Nanobody recognition of a loop-rich, acidic site on an Exiguobacterium permease

The target is a permease from Exiguobacterium, and the sequence shown may be one domain of it. The site poses a mixed chemical problem. Several acidic side chains lie close to exposed aromatic rings, and much of the surface is loop, where backbone groups also seek hydrogen-bond partners. A binder has to answer charge, ring and backbone together. All structures and outcomes reported here are computed; none has been measured.

Target sequence: MISRFDLDKVIVAGTCAGIDDTYSHLDVIVPHRAVQYDYTVKEVEPLIKQSFIVDIPLAHYGNDFFTGTIATADRAVVMWKDYVELNEHGITIADTEAGAIAYICKKNGVECIIVKGISDFPTDERNTNPVDSNMEQINVYIANTPKVMNKIFDDYLIRFI

Starting nanobody: QVQLVESGGGLVQAGGSLRLSCAASGRDSDRLPIGWFRQAPGKEREIVGAIGGRSGTTYYADSVRGRVTISRDYAQNTVYLQMNSLKPEDTAVYYCAASRSPYPGDLRDPSFANYWGQGTQVTVSS

Predicted starting complex, target first:
Amino acid sequence: MISRFDLDKVIVAGTCAGIDDTYSHLDVIVPHRAVQYDYTVKEVEPLIKQSFIVDIPLAHYGNDFFTGTIATADRAVVMWKDYVELNEHGITIADTEAGAIAYICKKNGVECIIVKGISDFPTDERNTNPVDSNMEQINVYIANTPKVMNKIFDDYLIRFI
Amino acid sequence: QVQLVESGGGLVQAGGSLRLSCAASGRDSDRLPIGWFRQAPGKEREIVGAIGGRSGTTYYADSVRGRVTISRDYAQNTVYLQMNSLKPEDTAVYYCAASRSPYPGDLRDPSFANYWGQGTQVTVSS
Repeated sequence: MISRFDLDKVIVAGTCAGIDDTYSHLDVIVPHRAVQYDYTVKEVEPLIKQSFIVDIPLAHYGNDFFTGTIATADRAVVMWKDYVELNEHGITIADTEAGAIAYICKKNGVECIIVKGISDFPTDERNTNPVDSNMEQINVYIANTPKVMNKIFDDYLIRFI
Repeated sequence: QVQLVESGGGLVQAGGSLRLSCAASGRDSDRLPIGWFRQAPGKEREIVGAIGGRSGTTYYADSVRGRVTISRDYAQNTVYLQMNSLKPEDTAVYYCAASRSPYPGDLRDPSFANYWGQGTQVTVSS
């Protein structure tokens, strides 16, 4: 598909879940690495498929933005249990699309830049009522999504064009 | 901008101990992983270890494992490298570096170091 349009660059912009506590809501992250994972295959160590790892060279775009590793799965999995396990494997943000897009771009020789804003973090159910936690996370996601997208478009996209 | 300033270097006898400090300042500097590197004359810069921004997770190179400890004082925004049982081969310029990738293990590749200090000389005499 990408090769049909003679593209030389794809920019994936959107929201993501924060995995690492270094980040805060509304932080914009430009991952240097994208991976894919699947919980339905294994719930233990090798969930990340090595052939689908994409390294994204960013040095020529500057150094004044957060980087990290984004993990993509077919479903949104932001449970506290998954947060800890993913972070132990070096994953710092998660979404449902970017890793797959980056892989397709790599296969077609197209540069792929991922620009994601933190809309929400996994809820720690150990310390909260699960119903209240779900509503709080949904409300935070709703409030933050427009702010994330405005920040990406106003302040970040020009750096990568 | 993030600024990093090392201190605590000097001359020490073999078998001795030394603590290096890396004072960080600037936007986001308290959230960034900090790594310690060293460079002996005529050699490439190599990692000694790193500590996460908020997590306190540490990484140590095999060459120094068991002899060094990295710690972080968040109130003073300072990272320490405690070195014990020093050997003459530990003689080098020691640098601290910060990364905008939150995973301290990424600093094993120096290209992930976005900011560097000026360095402090450590000399271990026999």

Numbering runs sequentially along each chain and does not follow an antibody scheme. In the starting model, three binder loops share the work. In CDR1, R27 pairs with target D64, D28 packs against target F66, and R31 reaches target T22, S24, D27 and F66. In CDR2, R54 covers target D21 and T22. CDR3 supplies the rest, running from R100 to Y115 across target residues that include D20, H32, N63 to T67, G90 and T92. This starting nanobody is the first working design.

Trial 1. The swap is S101D, in CDR3. S101 makes a hydrogen bond through its backbone to target T67. Here is what S101D does to this binder: it leaves predicted affinity about the same, and the working design stays as it was. In the model, D101 hydrogen-bonds to target H32, while the T67 bond and the salt bridge between binder R27 and target D64 are both lost. A plausible reading is that the new polar contact roughly offsets those losses.

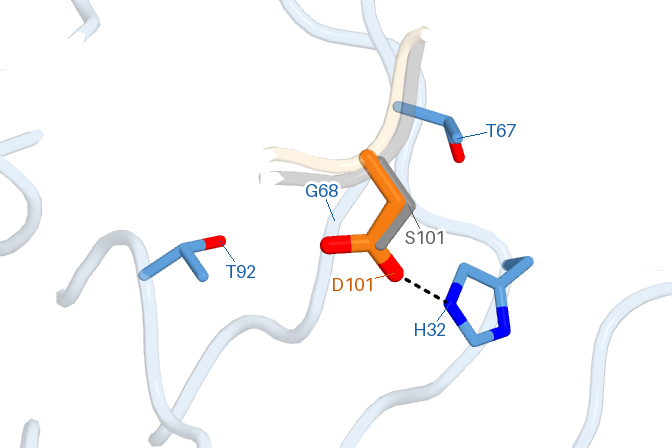
Close-up of S101D with the old side chain in gray, the new one in orange and target residues H32, T67, G68 and T92 in blue. These views use one predicted model apiece and draw its polar contacts as dashes; the text follows the consensus of the predictions, so the two can differ.

Trial 2. The swap is R100I, also in CDR3. R100 is heavily engaged: its side chain hydrogen-bonds to the backbone of target N63, forms a salt bridge with D64 and packs on D64, F65 and F66, while its backbone pairs with that of T67. Following R100I, predicted binding to the target is greatly reduced, and the swap is not kept. The model no longer settles on a reliable placement, so new contacts cannot be read. Isoleucine is uncharged and cannot form side-chain hydrogen bonds, which probably leaves D64 and the N63 backbone unanswered.

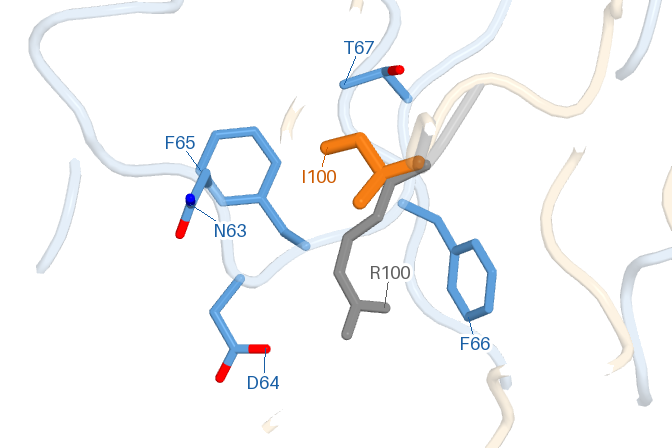
Close-up of R100I, with the variant laid onto the earlier design's pose, beside target residues N63, D64, F65, F66 and T67.

Trial 3. The swap is N114G, near the end of CDR3. N114 packs on target N63 and also hydrogen-bonds to it through its own backbone. N114G appears, by prediction, to compromise binding severely, so the working design is unchanged. No dependable arrangement of the complex emerges. Glycine has no side chain to pack with and makes the chain more flexible, and either change could contribute to the loss.

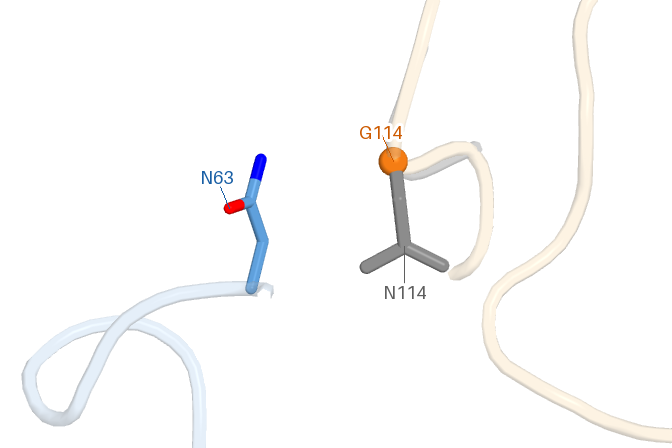
Close-up of N114G, with the variant laid onto the earlier design's pose, beside target residue N63.

Trial 4. Two swaps are made together, R100I and P102A. R100 has the N63-to-T67 contacts described above, and P102 packs on target D20, T22, Y23 and T92. Once both swaps are in the sequence, predicted affinity is far lower, and neither is carried forward. The binding pose is again too uncertain to list contacts. Since R100I alone gives a similarly large drop, loss of the arginine may be enough to explain this one; the effect of P102A cannot be judged here.

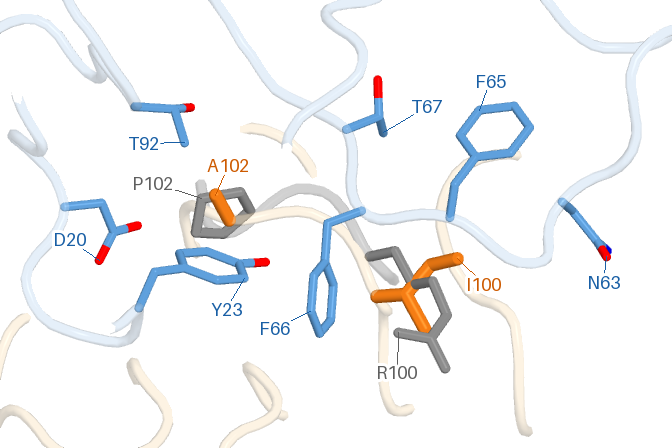
Close-up of R100I and P102A beside target residues D20, Y23, N63, F65, F66, T67 and T92.

Trial 5. The swap is S55V, in CDR2. S55 sits at the edge of the interface, with only a marginal approach to target D21. The complex formed by the target and the binder bearing S55V is predicted to be looser than with the working design, a plain loss rather than a drastic one, and S55 is retained. The modelled pose is not trustworthy enough to show what V55 meets. Valine replaces a small polar side chain with a nonpolar one, which may suit the neighborhood of an acidic residue less well.

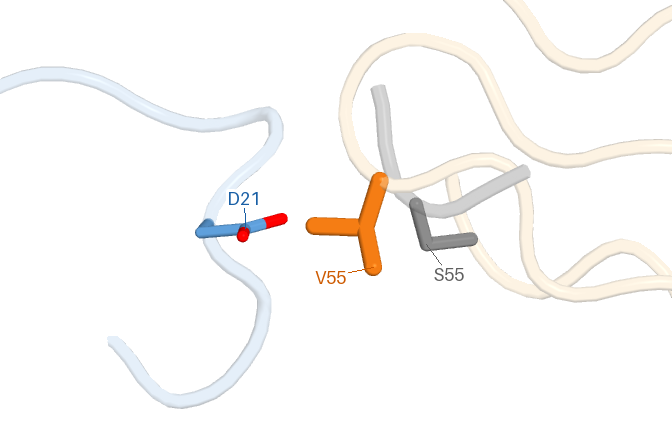
Close-up of S55V beside target residue D21.

Trial 6. Two swaps are made together, S101D and P102A. S101 offers its backbone hydrogen bond to target T67, and P102 packs on D20, T22, Y23 and T92. Here is what the pair does to this binder: it raises predicted affinity, and both swaps enter the working design. D101 hydrogen-bonds to target H32, and A102 packs on the same four residues as the proline did, although the R27 salt bridge with D64 is again absent. S101D alone is about neutral, so the gain appears only when P102A accompanies it. The contact lists do not show why alanine helps.

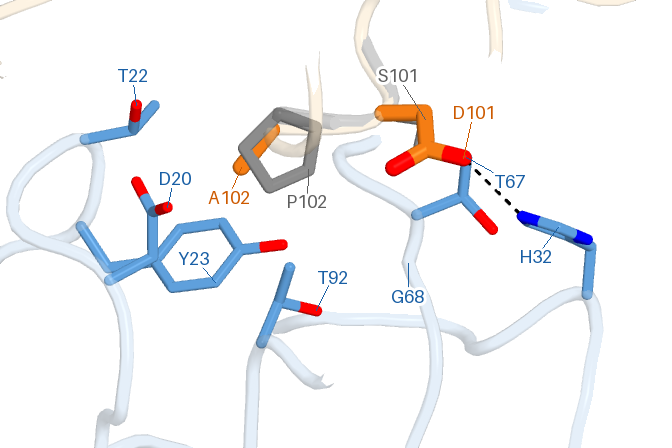
Close-up of P102A and S101D beside target residues D20, T22, Y23, H32, T67, G68 and T92.

Trial 7. The swap is R31S, in CDR1. In the working design, R31 hydrogen-bonds to the backbone of target T22, forms a salt bridge with D27 and packs on F66. Following R31S, predicted binding is greatly reduced, and R31 stays. The model finds no firm placement for the variant. Serine is short and uncharged, so it cannot replace the salt bridge and likely gives up much of the packing.

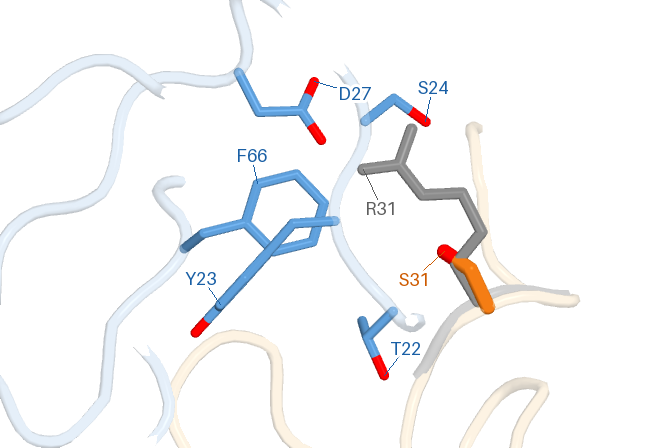
Close-up of R31S, with the variant laid onto the earlier design's pose, beside target residues T22, Y23, S24, D27 and F66.

Trial 8. The swap is R31K, at the same CDR1 position and with the same starting contacts to target T22, D27 and F66. R31K appears, by prediction, to compromise binding badly, and it is set aside. Once more the pose is unresolved. Lysine keeps the positive charge, so charge alone seems insufficient; arginine's broader, flatter group, with more hydrogen-bonding capacity, may be what this spot needs.

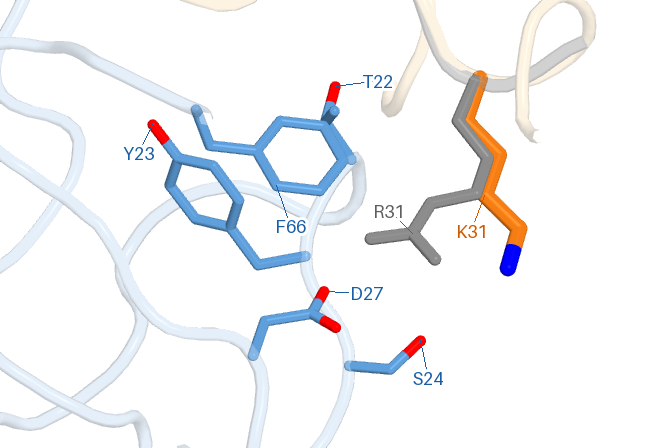
Close-up of R31K, with the variant laid onto the earlier design's pose, beside target residues T22, Y23, S24, D27 and F66.

Trial 9. The swap is D101P, in CDR3. D101 hydrogen-bonds to target H32. Once D101P is in the sequence, predicted affinity is far lower, and D101 is kept. The variant's contacts remain undefined. Proline's side chain cannot hydrogen-bond, and its ring restricts the backbone, so both the H32 contact and the loop's shape may suffer.

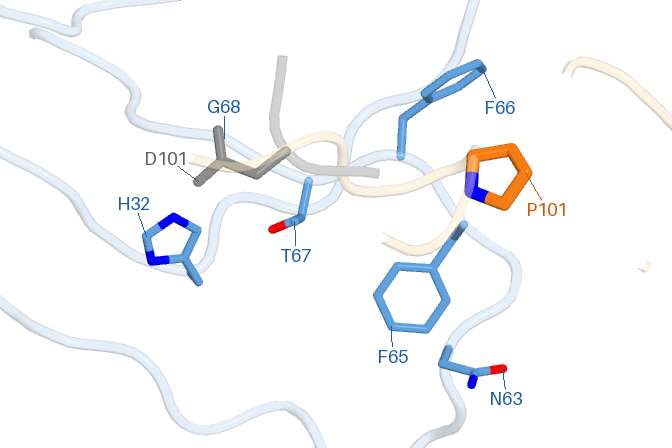
Close-up of D101P, with the variant laid onto the earlier design's pose, beside target residues H32, N63, F65, F66, T67 and G68.

Trial 10. The swap is D101R, again replacing the residue that hydrogen-bonds to target H32. The complex formed by the target and the binder bearing D101R is predicted to be much looser than with the working design, which therefore stands. No convincing pose is available for R101. Arginine reverses the charge and is much larger, and one or both changes probably fit poorly beside H32.

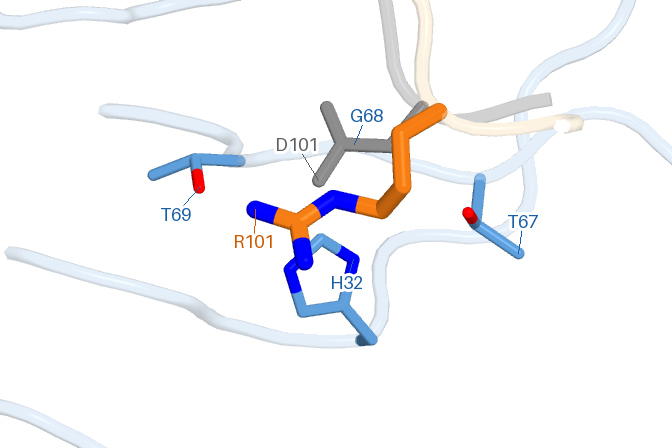
Close-up of D101R beside target residues H32, T67, G68 and T69.

Trial 11. The swap is I34M, in CDR1. I34 has no steady contact with the target. Here is what I34M does to this binder: it keeps predicted affinity about the same, and the working design is not altered. M34 makes no steady target contact either, though binder R54 gains a hydrogen bond to target S24. Exchanging one nonpolar side chain for another away from the surface is a mild change, consistent with the small effect.

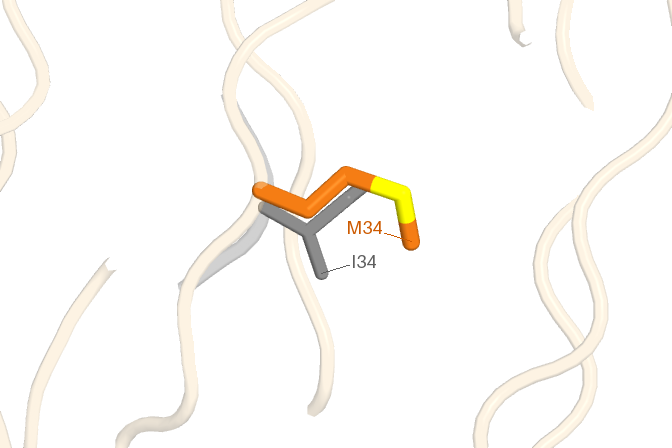
Close-up of I34M, where no target residue is close enough to be drawn.

Trial 12. The swap is D28M, in CDR1. D28 packs on target F66. Following D28M, predicted binding is greatly reduced, and D28 remains. The model does not place the variant with confidence. Methionine is nonpolar and might be expected to suit an aromatic ring, so the listed packing does not explain the loss; the missing negative charge may matter in a way the contacts do not reveal.

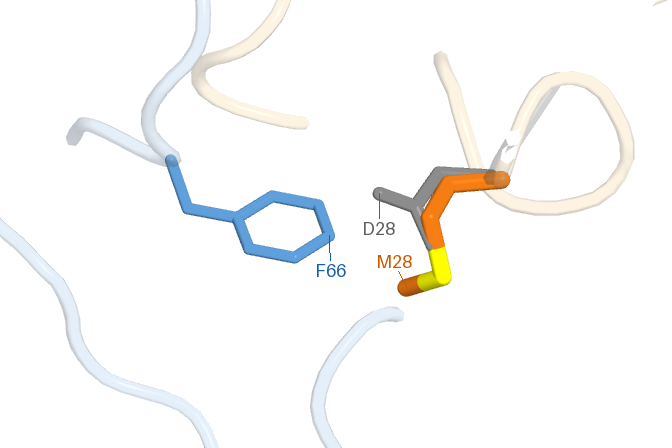
Close-up of D28M, with the variant laid onto the earlier design's pose, beside target residue F66.

Trial 13. The swap is F112L, in CDR3. F112 packs on target H32. F112L appears, by prediction, to boost binding, and L112 joins the working design. L112 packs on the same histidine. Leucine is smaller and not aromatic, so a ring seems unnecessary here, but the unchanged contact does not say where the improvement comes from.

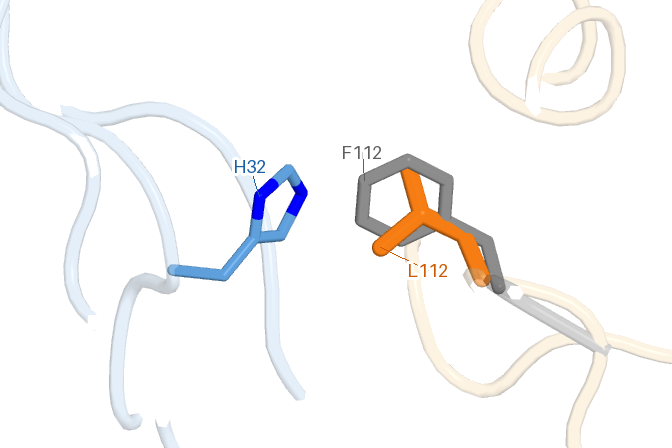
Close-up of F112L beside target residue H32.

Trial 14. Two swaps are made together, R31D in CDR1 and G53T in CDR2. R31 holds its contacts with target T22, D27 and F66, while G53 only skirts T22. Once both are in the sequence, predicted affinity is far lower, and neither is kept. The pose is not reliable. R31D puts a negative charge where a positive one had faced D27, so repulsion is a likely contributor, but the share due to G53T is unknown.

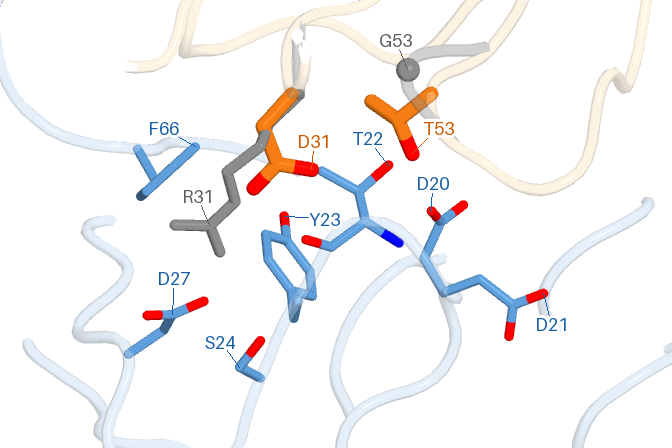
Close-up of R31D and G53T, with the variant laid onto the earlier design's pose, beside target residues D20, D21, T22, Y23, S24, D27 and F66.

Trial 15. The swap is D106S, in CDR3. D106 comes only loosely near target H32 and T69. The complex formed by the target and the binder bearing D106S is predicted to be tighter than with the working design, and S106 is carried forward. S106 has no steady target contact, while binder D101 now also packs on target G68. Serine is smaller and uncharged, so the acid seems dispensable here, perhaps leaving D101 better settled.

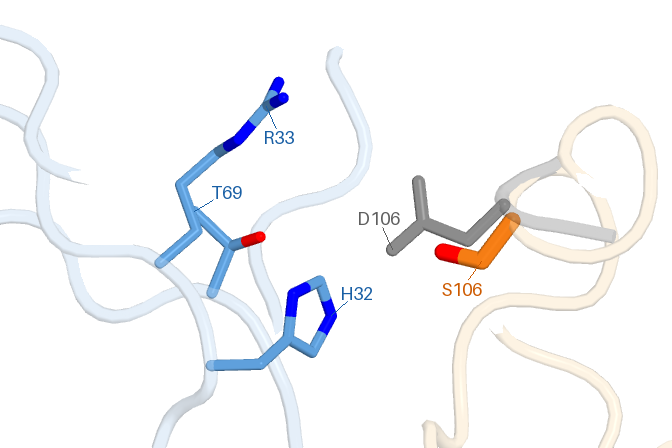
Close-up of D106S beside target residues H32, R33 and T69.

The last working design is the best overall. It carries S101D, P102A, D106S and F112L, and its predicted binding is far better than that of the starting nanobody.

Final nanobody: QVQLVESGGGLVQAGGSLRLSCAASGRDSDRLPIGWFRQAPGKEREIVGAIGGRSGTTYYADSVRGRVTISRDYAQNTVYLQMNSLKPEDTAVYYCAASRDAYPGSLRDPSLANYWGQGTQVTVSS

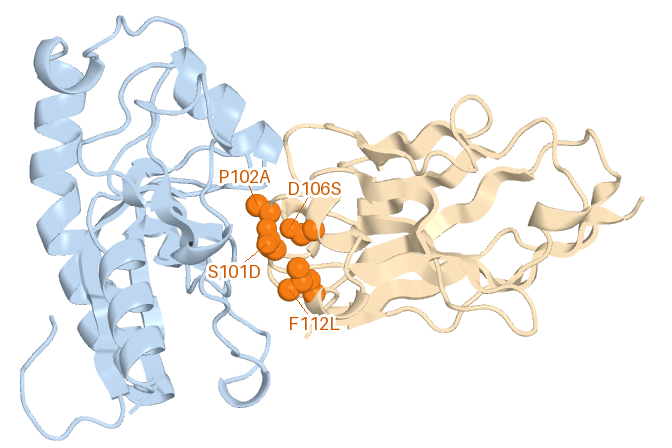
The whole final complex, with the target in pale blue, the binder in pale orange and the side chains of D101, A102, S106 and L112, which differ from the start, as orange spheres.

What this target wants, according to the predictions, is a binder anchored by two arginines. R31 serves target T22, D27 and F66; serine and lysine both fail there, and aspartate fails in a paired trial. R100 spans target N63 to F65 and pairs with T67 through its backbone; isoleucine is strongly disfavored. The predictions also favor keeping D28 against F66 and N114 against N63, and a small polar residue at 55. At 101, aspartate beside H32 is favored over proline or arginine, though serine is about its equal when tested alone. Compact nonpolar residues are favored at 102 and 112, with the benefit of A102 seen only alongside D101. At 106, an uncharged serine is preferred to an acid. The main things to avoid are losing either arginine, reversing charge at 31 or 101, and placing glycine at 114. R54, Y103 and Y115 also touch the target in the final model, but no trial varies them, so their importance remains open.